The target was a bacterial DapH/DapD/GlmU-related protein, or possibly one domain of it.

Target sequence: MLGQIDFGAKAGVPRIGDNVFLGTNSIVVGKIQIGNDVLIAPGAYVNFDVPDHSIVIGNPGKIIAKQNATRGYIASPVED

Starting antibody Fv, numbered sequentially along each chain: VH: QVQLQQSGPGLVKPSGTLSLTCAVSGASVSGFYVWSWVRQSPGRGLEWIGGIFGIQDPDYSPSLKSRVTMSVDQPKNQFSLHLTSVTAADTAVYYCARDEGVFDYWGQGTLVTVSS VL: DIQLTQSPSSLSVSVGDRVTITCRASQAINKYLAWYQQKPGKAPKLLLYAASYLASGVPSRFSGSGSGTDFTLTISSLQPEDFATYYCQHYGFPSFFGGGTKVEIK

Structure prediction before any mutation:
Amino acid sequence: MLGQIDFGAKAGVPRIGDNVFLGTNSIVVGKIQIGNDVLIAPGAYVNFDVPDHSIVIGNPGKIIAKQNATRGYIASPVED
Amino acid sequence: QVQLQQSGPGLVKPSGTLSLTCAVSGASVSGFYVWSWVRQSPGRGLEWIGGIFGIQDPDYSPSLKSRVTMSVDQPKNQFSLHLTSVTAADTAVYYCARDEGVFDYWGQGTLVTVSS
Amino acid sequence: DIQLTQSPSSLSVSVGDRVTITCRASQAINKYLAWYQQKPGKAPKLLLYAASYLASGVPSRFSGSGSGTDFTLTISSLQPEDFATYYCQHYGFPSFFGGGTKVEIK
């Protein structure tokens, strides 16, 4: 659980799409866009835009394109 | 520190099943990594067969999808490859690998020959 | 499916030469491209990822560039240990490899 603001050239807050998994001790900072269906692995550092359908692993973060990237890691909403 | 050790037979009869196992040390196969199989035929380049990310079901190469299965054995910390209905075109060196964005740890390679 | 076409298929070069290898993708792949070095009897070794980032322990004479469809691996001054086959890879699900470029002594 990390909420952070990057200061400097990318000052601002991240915008985060739908179905995003934020792993434990991950860092997502700056005026960046995280797309839909994105898994940010534990410990990953992200200060760049992440396209839809992506896994991000490592520090510095490395993007891997993957359909259904969050399947099994994000529970569906329980009925209305 | 991460090591991948391959095992499995090096000779398979045509129409049979190629079966290989990769034992992992230094990391968990259910962790937040990709565990892949890649092959390289004599005189050809590299070909990705499929991969497993964490606890998700495997993803397979479109060209091999109908004949390939991969699985994880969590208690043994291993992942495996099965390729059915093999022909001489499946003769290759098979590698398991871990992907942390790119393939940064490779098994030792296993030459599998499909021969009558 | 994405096809990666490497050029040339082989090079005959001397120690100290500047070597340039290209990889062209059949459709845009952003910067999701890696380069590998492979010597006979050995598994491939990662050189670069994200088109231009050096992997740990890789000498600075190796560099990469490109985005979209056209990518280049450069060895600024070839050393004796650099004679090998080089592969590009689009990494993702699914993943694809180029056909390889053999760099051999003249």

Every structure and binding outcome here came from computation rather than from experimental measurement.

The first round tested heavy-chain Gly54Trp in CDR-H2, where the glycine had only grazed the target's Tyr73. In summary, the prediction was a large setback. The mutant could not be placed on the target with confidence, perhaps because the loop could not accommodate a bulky ring or needed glycine's backbone flexibility.

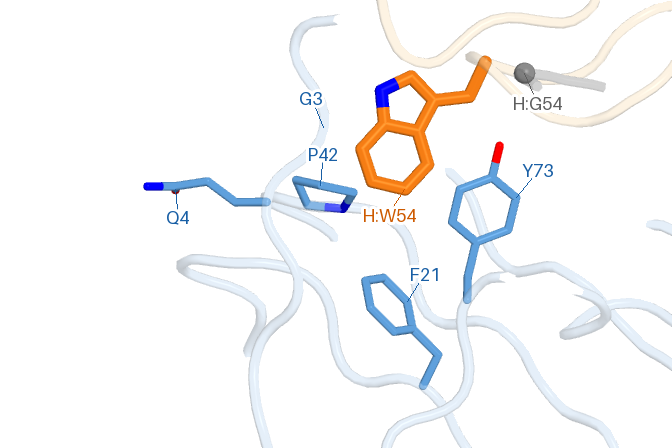
Heavy-chain Gly54Trp near target Phe21, Pro42 and Tyr73, with the old side chain gray, the new one orange and target residues blue. In every panel, a dashed line is a polar contact in that particular model; only those that persist from model to model count as bonds in the text.

Round two tried light-chain Tyr32Gln in CDR-L1, replacing a ring that lay against target Ile63 and Ala65. Relative to the parent sequence, the mutation made the predicted interaction stronger. Glutamine hydrogen-bonded to the backbone of target Gly61, while heavy-chain Phe53 lost contact with target Tyr73. A flexible amide can reach exposed backbone groups, which may explain the gain. The mutation was carried forward.

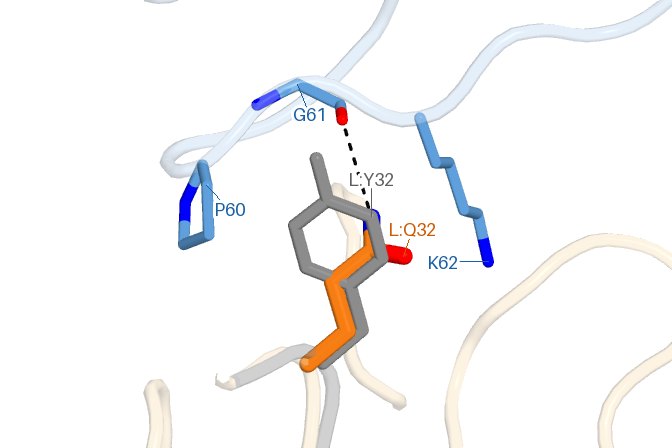
Light-chain Tyr32Gln near target Pro60, Gly61 and Lys62, with the old binder laid onto the new pose.

Round three combined heavy-chain Gln56Glu in CDR-H2 with light-chain Asn30Thr in CDR-L1. Gln56 had hydrogen-bonded to the backbone of target Ala69, whereas Asn30 had no lasting contact. The verdict on Gln56Glu/Asn30Thr: a worse predicted binder. Neither new residue held the target, the pose shifted, and heavy-chain Asp99 lost a salt bridge to target Lys62. Glutamate lacks glutamine's hydrogen-bond donor, a plausible cause, although the pairing left the blame uncertain.

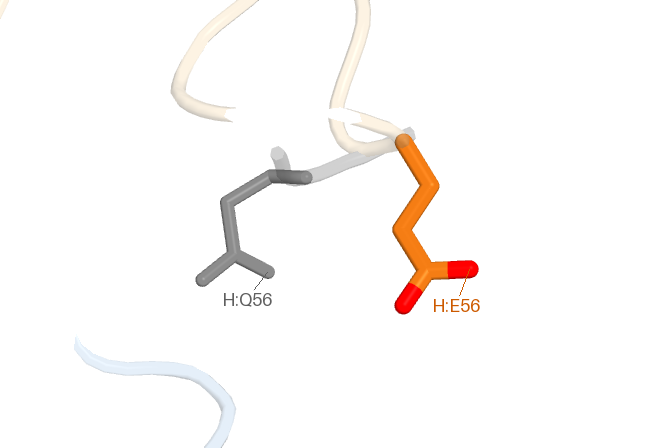
Heavy-chain Gln56Glu, with the old binder laid onto the new pose and no target residue close enough to draw.

Next came light-chain Lys31Arg, at a CDR-L1 position that did not consistently touch the target. If adopted, the mutant was expected to roughly match the parent sequence as a binder. Arginine kept the positive charge and likewise found no partner, so the parent stayed unchanged.

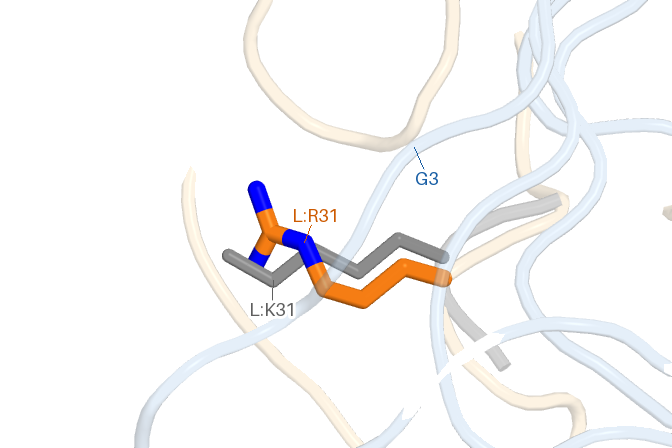
Light-chain Lys31Arg near target Gly3.

Round five introduced heavy-chain Phe103Ser in CDR-H3, where the phenylalanine had no persistent contact with the target. Computationally, the mutant bound favorably compared with the parent sequence. Serine made no lasting contact either, but the pose shifted. Heavy-chain Phe53 traded target Ile57 for Lys66 and Tyr73, and heavy-chain Ile55 gained a backbone hydrogen bond to Tyr73, while backbone bonds to target Lys62 and Lys66 disappeared. The benefit was probably indirect, with the smaller residue letting the loops settle differently. Ser103 joined light-chain Gln32 in the parent.

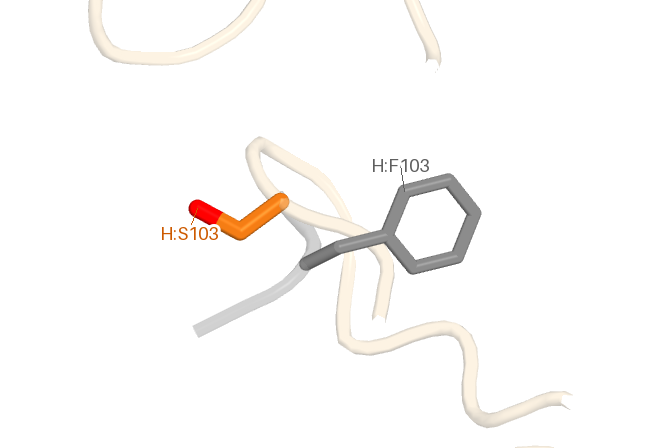
Heavy-chain Phe103Ser, with no target residue close enough to draw.

Round six turned to heavy-chain Phe32Arg in CDR-H1. The phenylalanine had nestled against a largely hydrophobic target patch of Phe21, Leu39, Ala41, Pro42 and Tyr73. This mutation tended to leave predicted binding alone and was not kept. Arginine retained only Pro42, but heavy-chain Phe53 picked up target Ala41 and Ile57 while releasing Lys66, and heavy-chain Val102 reached target Pro60. Those neighbors may have compensated for the missing ring.

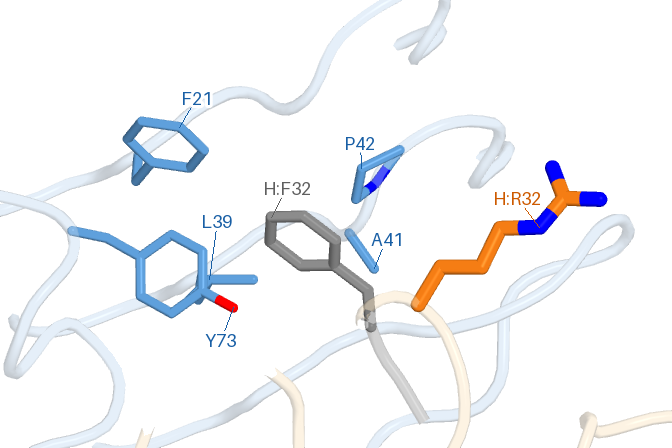
Heavy-chain Phe32Arg beside target Phe21, Leu39, Ala41, Pro42 and Tyr73.

In round seven, heavy-chain Asp57Ile replaced a CDR-H2 aspartate that merely brushed target Arg71. The computed outcome, in short, was a neutral change. Isoleucine rested against Arg71, but that contact apparently added little, and the parent was retained.

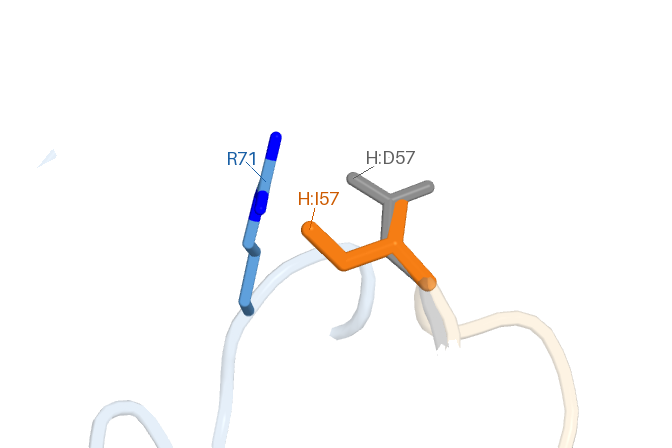
Heavy-chain Asp57Ile beside target Arg71.

Round eight paired heavy-chain Phe32Leu/Asp59Gly. Phe32 had covered the hydrophobic patch, and Asp59 in CDR-H2 had formed a salt bridge with target Lys66. Compared with the parent sequence, the pair made the modelled interaction weaker. Leucine reached only Pro42 and Tyr73, glycine held nothing, and heavy-chain Phe53 slipped off Tyr73. Since arginine had been tolerated at position 32, the lost salt bridge was a reasonable suspect, but neither mutation was tested alone.

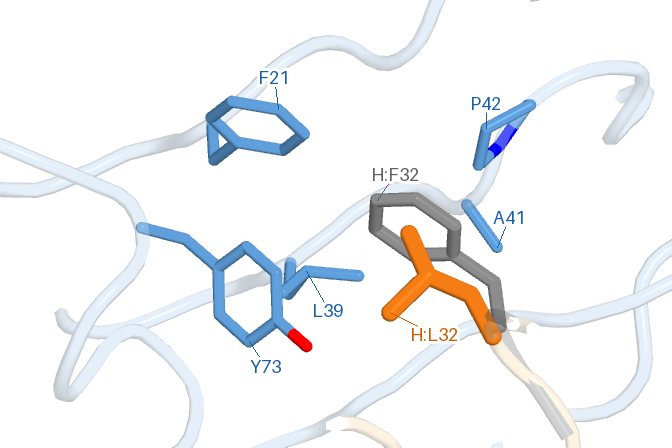
Heavy-chain Phe32Leu beside target Phe21, Leu39, Ala41, Pro42 and Tyr73.

Round nine tested heavy-chain Phe32Tyr/Asp57Gly, altering both the ring on that patch and the aspartate at the edge of target Arg71. The result for this pair: a poorer binder by prediction. Tyrosine kept the patch except for Leu39, and glycine made a backbone hydrogen bond to Arg71. Farther away, heavy-chain Asp99 and light-chain Tyr91 lost target Lys62, and light-chain Gln32 lost a bond to the backbone of target Ala65. The added hydroxyl or a looser CDR-H2 could have disturbed the fit.

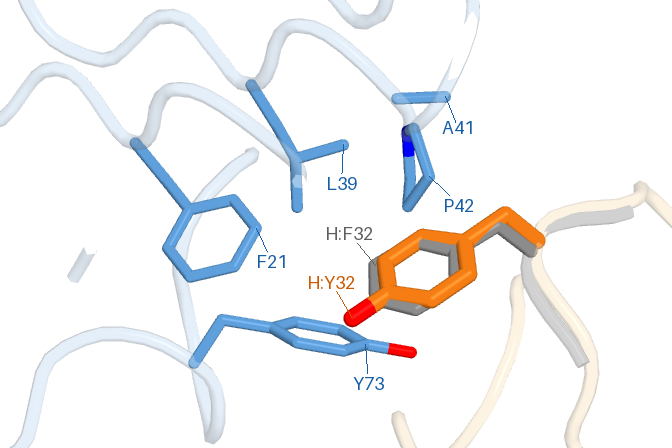
Heavy-chain Phe32Tyr beside target Phe21, Leu39, Ala41, Pro42 and Tyr73.

Round ten examined heavy-chain Gln56Asp. In the current parent, the glutamine hydrogen-bonded to target Lys66 and the backbone of Ala69 and Arg71, and leaned on Tyr73. If this mutation went ahead, the parent sequence was expected to remain the better binder. Aspartate lost all these contacts, and heavy-chain Ile55 let go of Tyr73. New salt bridges from heavy-chain Asp57 to Lys66 and Arg71 did not make up the difference. As with glutamate earlier, an acid seemed ill suited to this spot despite the positive charges nearby.

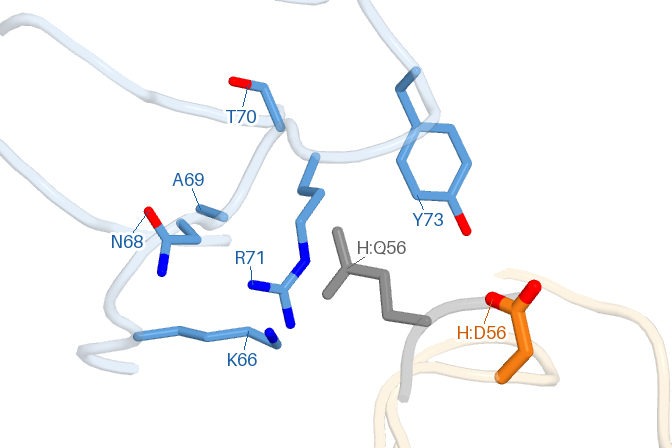
Heavy-chain Gln56Asp near target Lys66, Ala69, Arg71 and Tyr73.

Round eleven brought light-chain Gln32Tyr/Tyr91Ala. Gln32 by then touched target Ala65 and hydrogen-bonded to its backbone, while Tyr91 in CDR-L3 lay against target Lys62 and Ile64. In the computed comparison, the double mutant bound more favorably than the parent sequence. The restored Tyr32 spread across target Pro51, Ile63, Ile64 and Ala65 and hydrogen-bonded to Ser54, and Ala91 made a backbone-to-backbone bond with Ala65. Light-chain Asn30 also reached target Pro51, and light-chain Tyr49 bonded to the backbone of Pro60. Removing the ring at 91 may have let the light chain sit closer, which would explain why tyrosine now suited a position where glutamine had earlier done better. Both mutations were kept, with the credit belonging to the pair.

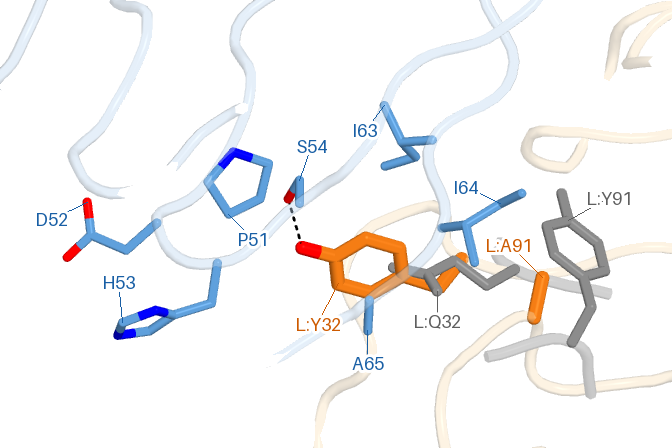
Light-chain Gln32Tyr/Tyr91Ala against target Pro51, Ser54, Ile63, Ile64 and Ala65.

Consider heavy-chain Gln56Met, tried in round twelve on the glutamine that bonded to target Lys66, Ala69 and Arg71 and touched Tyr73. It tended to leave modelled binding where it was, so glutamine stayed. Methionine lay along Lys66, Ala69, Thr70 and Tyr73, apparently replacing hydrogen bonds with close packing. Together with the acidic variants, this suggested that length and lack of charge mattered more than the amide itself.

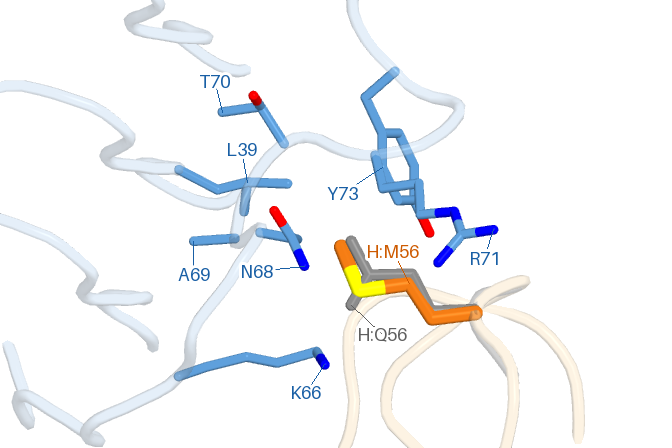
Heavy-chain Gln56Met among target Lys66, Ala69, Thr70, Arg71 and Tyr73.

Round thirteen tried light-chain Tyr49Trp/Tyr53Trp. The framework residue Tyr49 had touched target Pro60 and Lys62 and hydrogen-bonded to the Pro60 backbone, while Tyr53 in CDR-L2 rested on Pro60. Summing up the pair, the prediction was a setback. Both tryptophans still met Pro60, and Trp49 also touched Gly61 and Lys62, but the hydrogen bond was gone. Either that loss or crowding by the larger rings could have been responsible.

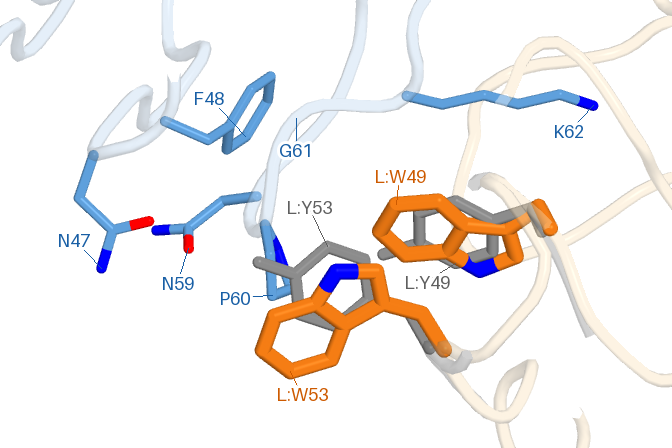
Light-chain Tyr49Trp/Tyr53Trp near target Pro60, Gly61 and Lys62.

Round fourteen tested heavy-chain Gly54Tyr, at the glycine that skimmed target Tyr73. Relative to the parent sequence, it weakened the predicted interaction. The new ring did contact Tyr73, but heavy-chain Phe53 lost that residue and heavy-chain Phe32 lost target Phe21 and Leu39. Like tryptophan before it, tyrosine was probably too bulky for this position.

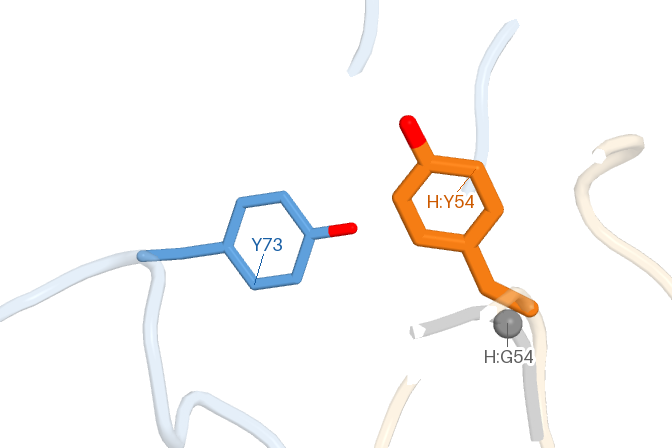
Heavy-chain Gly54Tyr beside target Tyr73.

Round fifteen made light-chain Tyr53Leu, removing a ring that sat on target Pro60. The call for Tyr53Leu: no real change in predicted binding. Leucine only grazed Pro60 and Gly61, suggesting that the ring had contributed little. The mutation was not adopted.

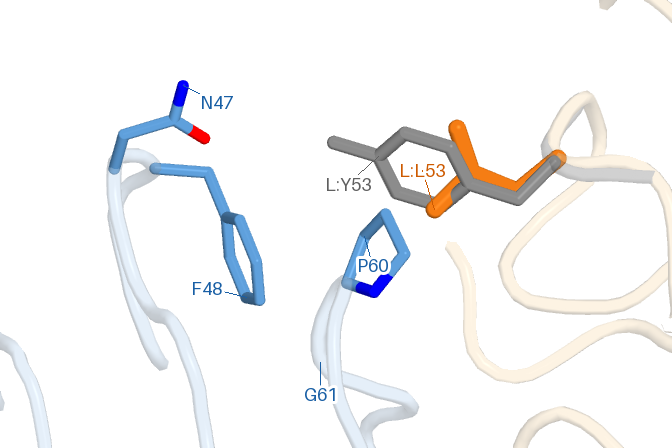
Light-chain Tyr53Leu near target Asn47, Phe48, Pro60 and Gly61.

Round sixteen joined light-chain Tyr53Leu to heavy-chain Glu100Asp in CDR-H3. Tyr53 still rested on target Pro60, and Glu100 had glancing contact with target Ile57 and Gly58. Were the pair adopted, the mutant was expected to be about level with the parent sequence. Both replacements touched the target only lightly, so shortening this peripheral acid seemed to matter little, and the parent stood.

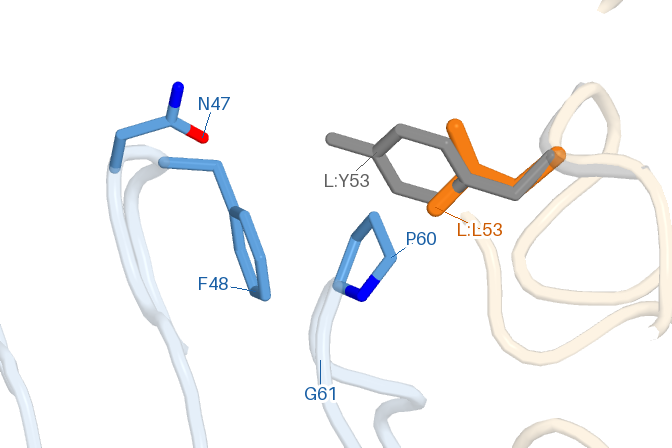
Light-chain Tyr53Leu, from the double mutant, near target Asn47, Phe48, Pro60 and Gly61.

Round seventeen tested heavy-chain Val102Ser, at a CDR-H3 valine that brushed target Asn59 and Pro60. Computationally, the mutant bound comparably to the parent sequence and was set aside. Serine just reached Asn59, consistent with a marginal position that accepted either a small polar or a hydrophobic side chain.

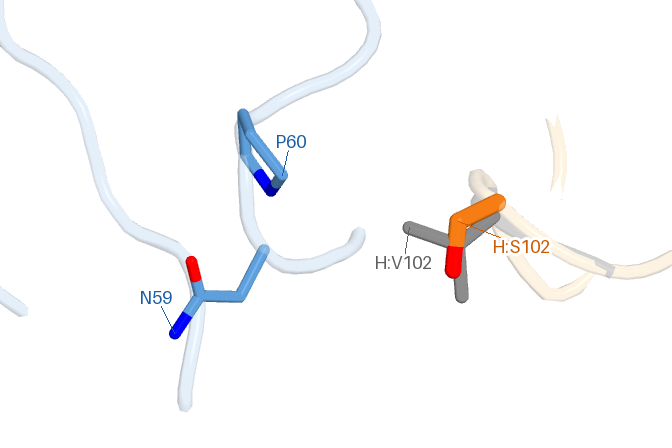
Heavy-chain Val102Ser near target Asn59 and Pro60.

The best design overall was the one from round eleven. It differed from the start only by heavy-chain Phe103Ser and light-chain Tyr91Ala, since light-chain position 32 had returned to tyrosine. It was predicted to bind far better than the starting antibody, with a confidently modelled interface.

Final sequence: VH: QVQLQQSGPGLVKPSGTLSLTCAVSGASVSGFYVWSWVRQSPGRGLEWIGGIFGIQDPDYSPSLKSRVTMSVDQPKNQFSLHLTSVTAADTAVYYCARDEGVSDYWGQGTLVTVSS VL: DIQLTQSPSSLSVSVGDRVTITCRASQAINKYLAWYQQKPGKAPKLLLYAASYLASGVPSRFSGSGSGTDFTLTISSLQPEDFATYYCQHAGFPSFFGGGTKVEIK

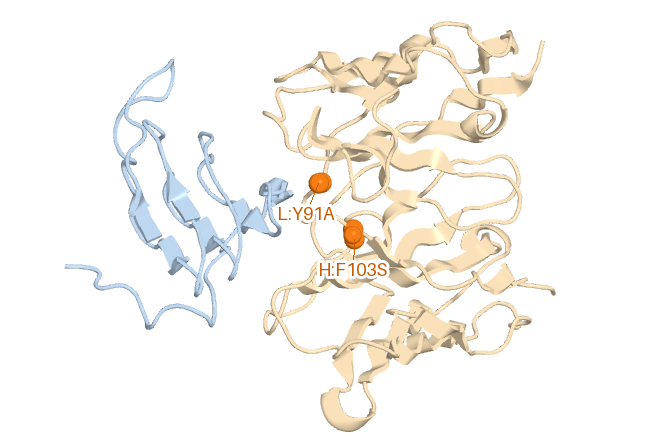
The whole final complex, with the target pale blue, the binder pale orange and the side chains that differ from the start as orange spheres.

For this target, the predictions favored a light chain fitted closely to the strand from Lys62 to Ala65. That meant light-chain Tyr32 paired with a small residue at 91, backbone bonds from Ala91 and Phe93 to target Ala65, and Tyr49 bonding to the backbone of target Pro60. On the heavy chain, they favored serine over phenylalanine at 103, glycine at 54, and a long, uncharged side chain at 56 for the target's loop from Lys66 to Tyr73.

The preferred model also set heavy-chain Phe32, Phe53 and Ile55 on the hydrophobic surface around target Leu39 and Tyr73, although arginine was tolerated at 32. Heavy-chain Asp59 and Asp99 supplied negative charges for target Lys66 and Lys62, respectively. Light-chain positions 31 and 53 and heavy-chain positions 57, 100 and 102 accepted some substitutions without predicted gain. The predictions argued against large rings at heavy-chain 54 and acids at heavy-chain 56 and, less conclusively, against removing heavy-chain Asp59 or placing tryptophans at both light-chain 49 and 53.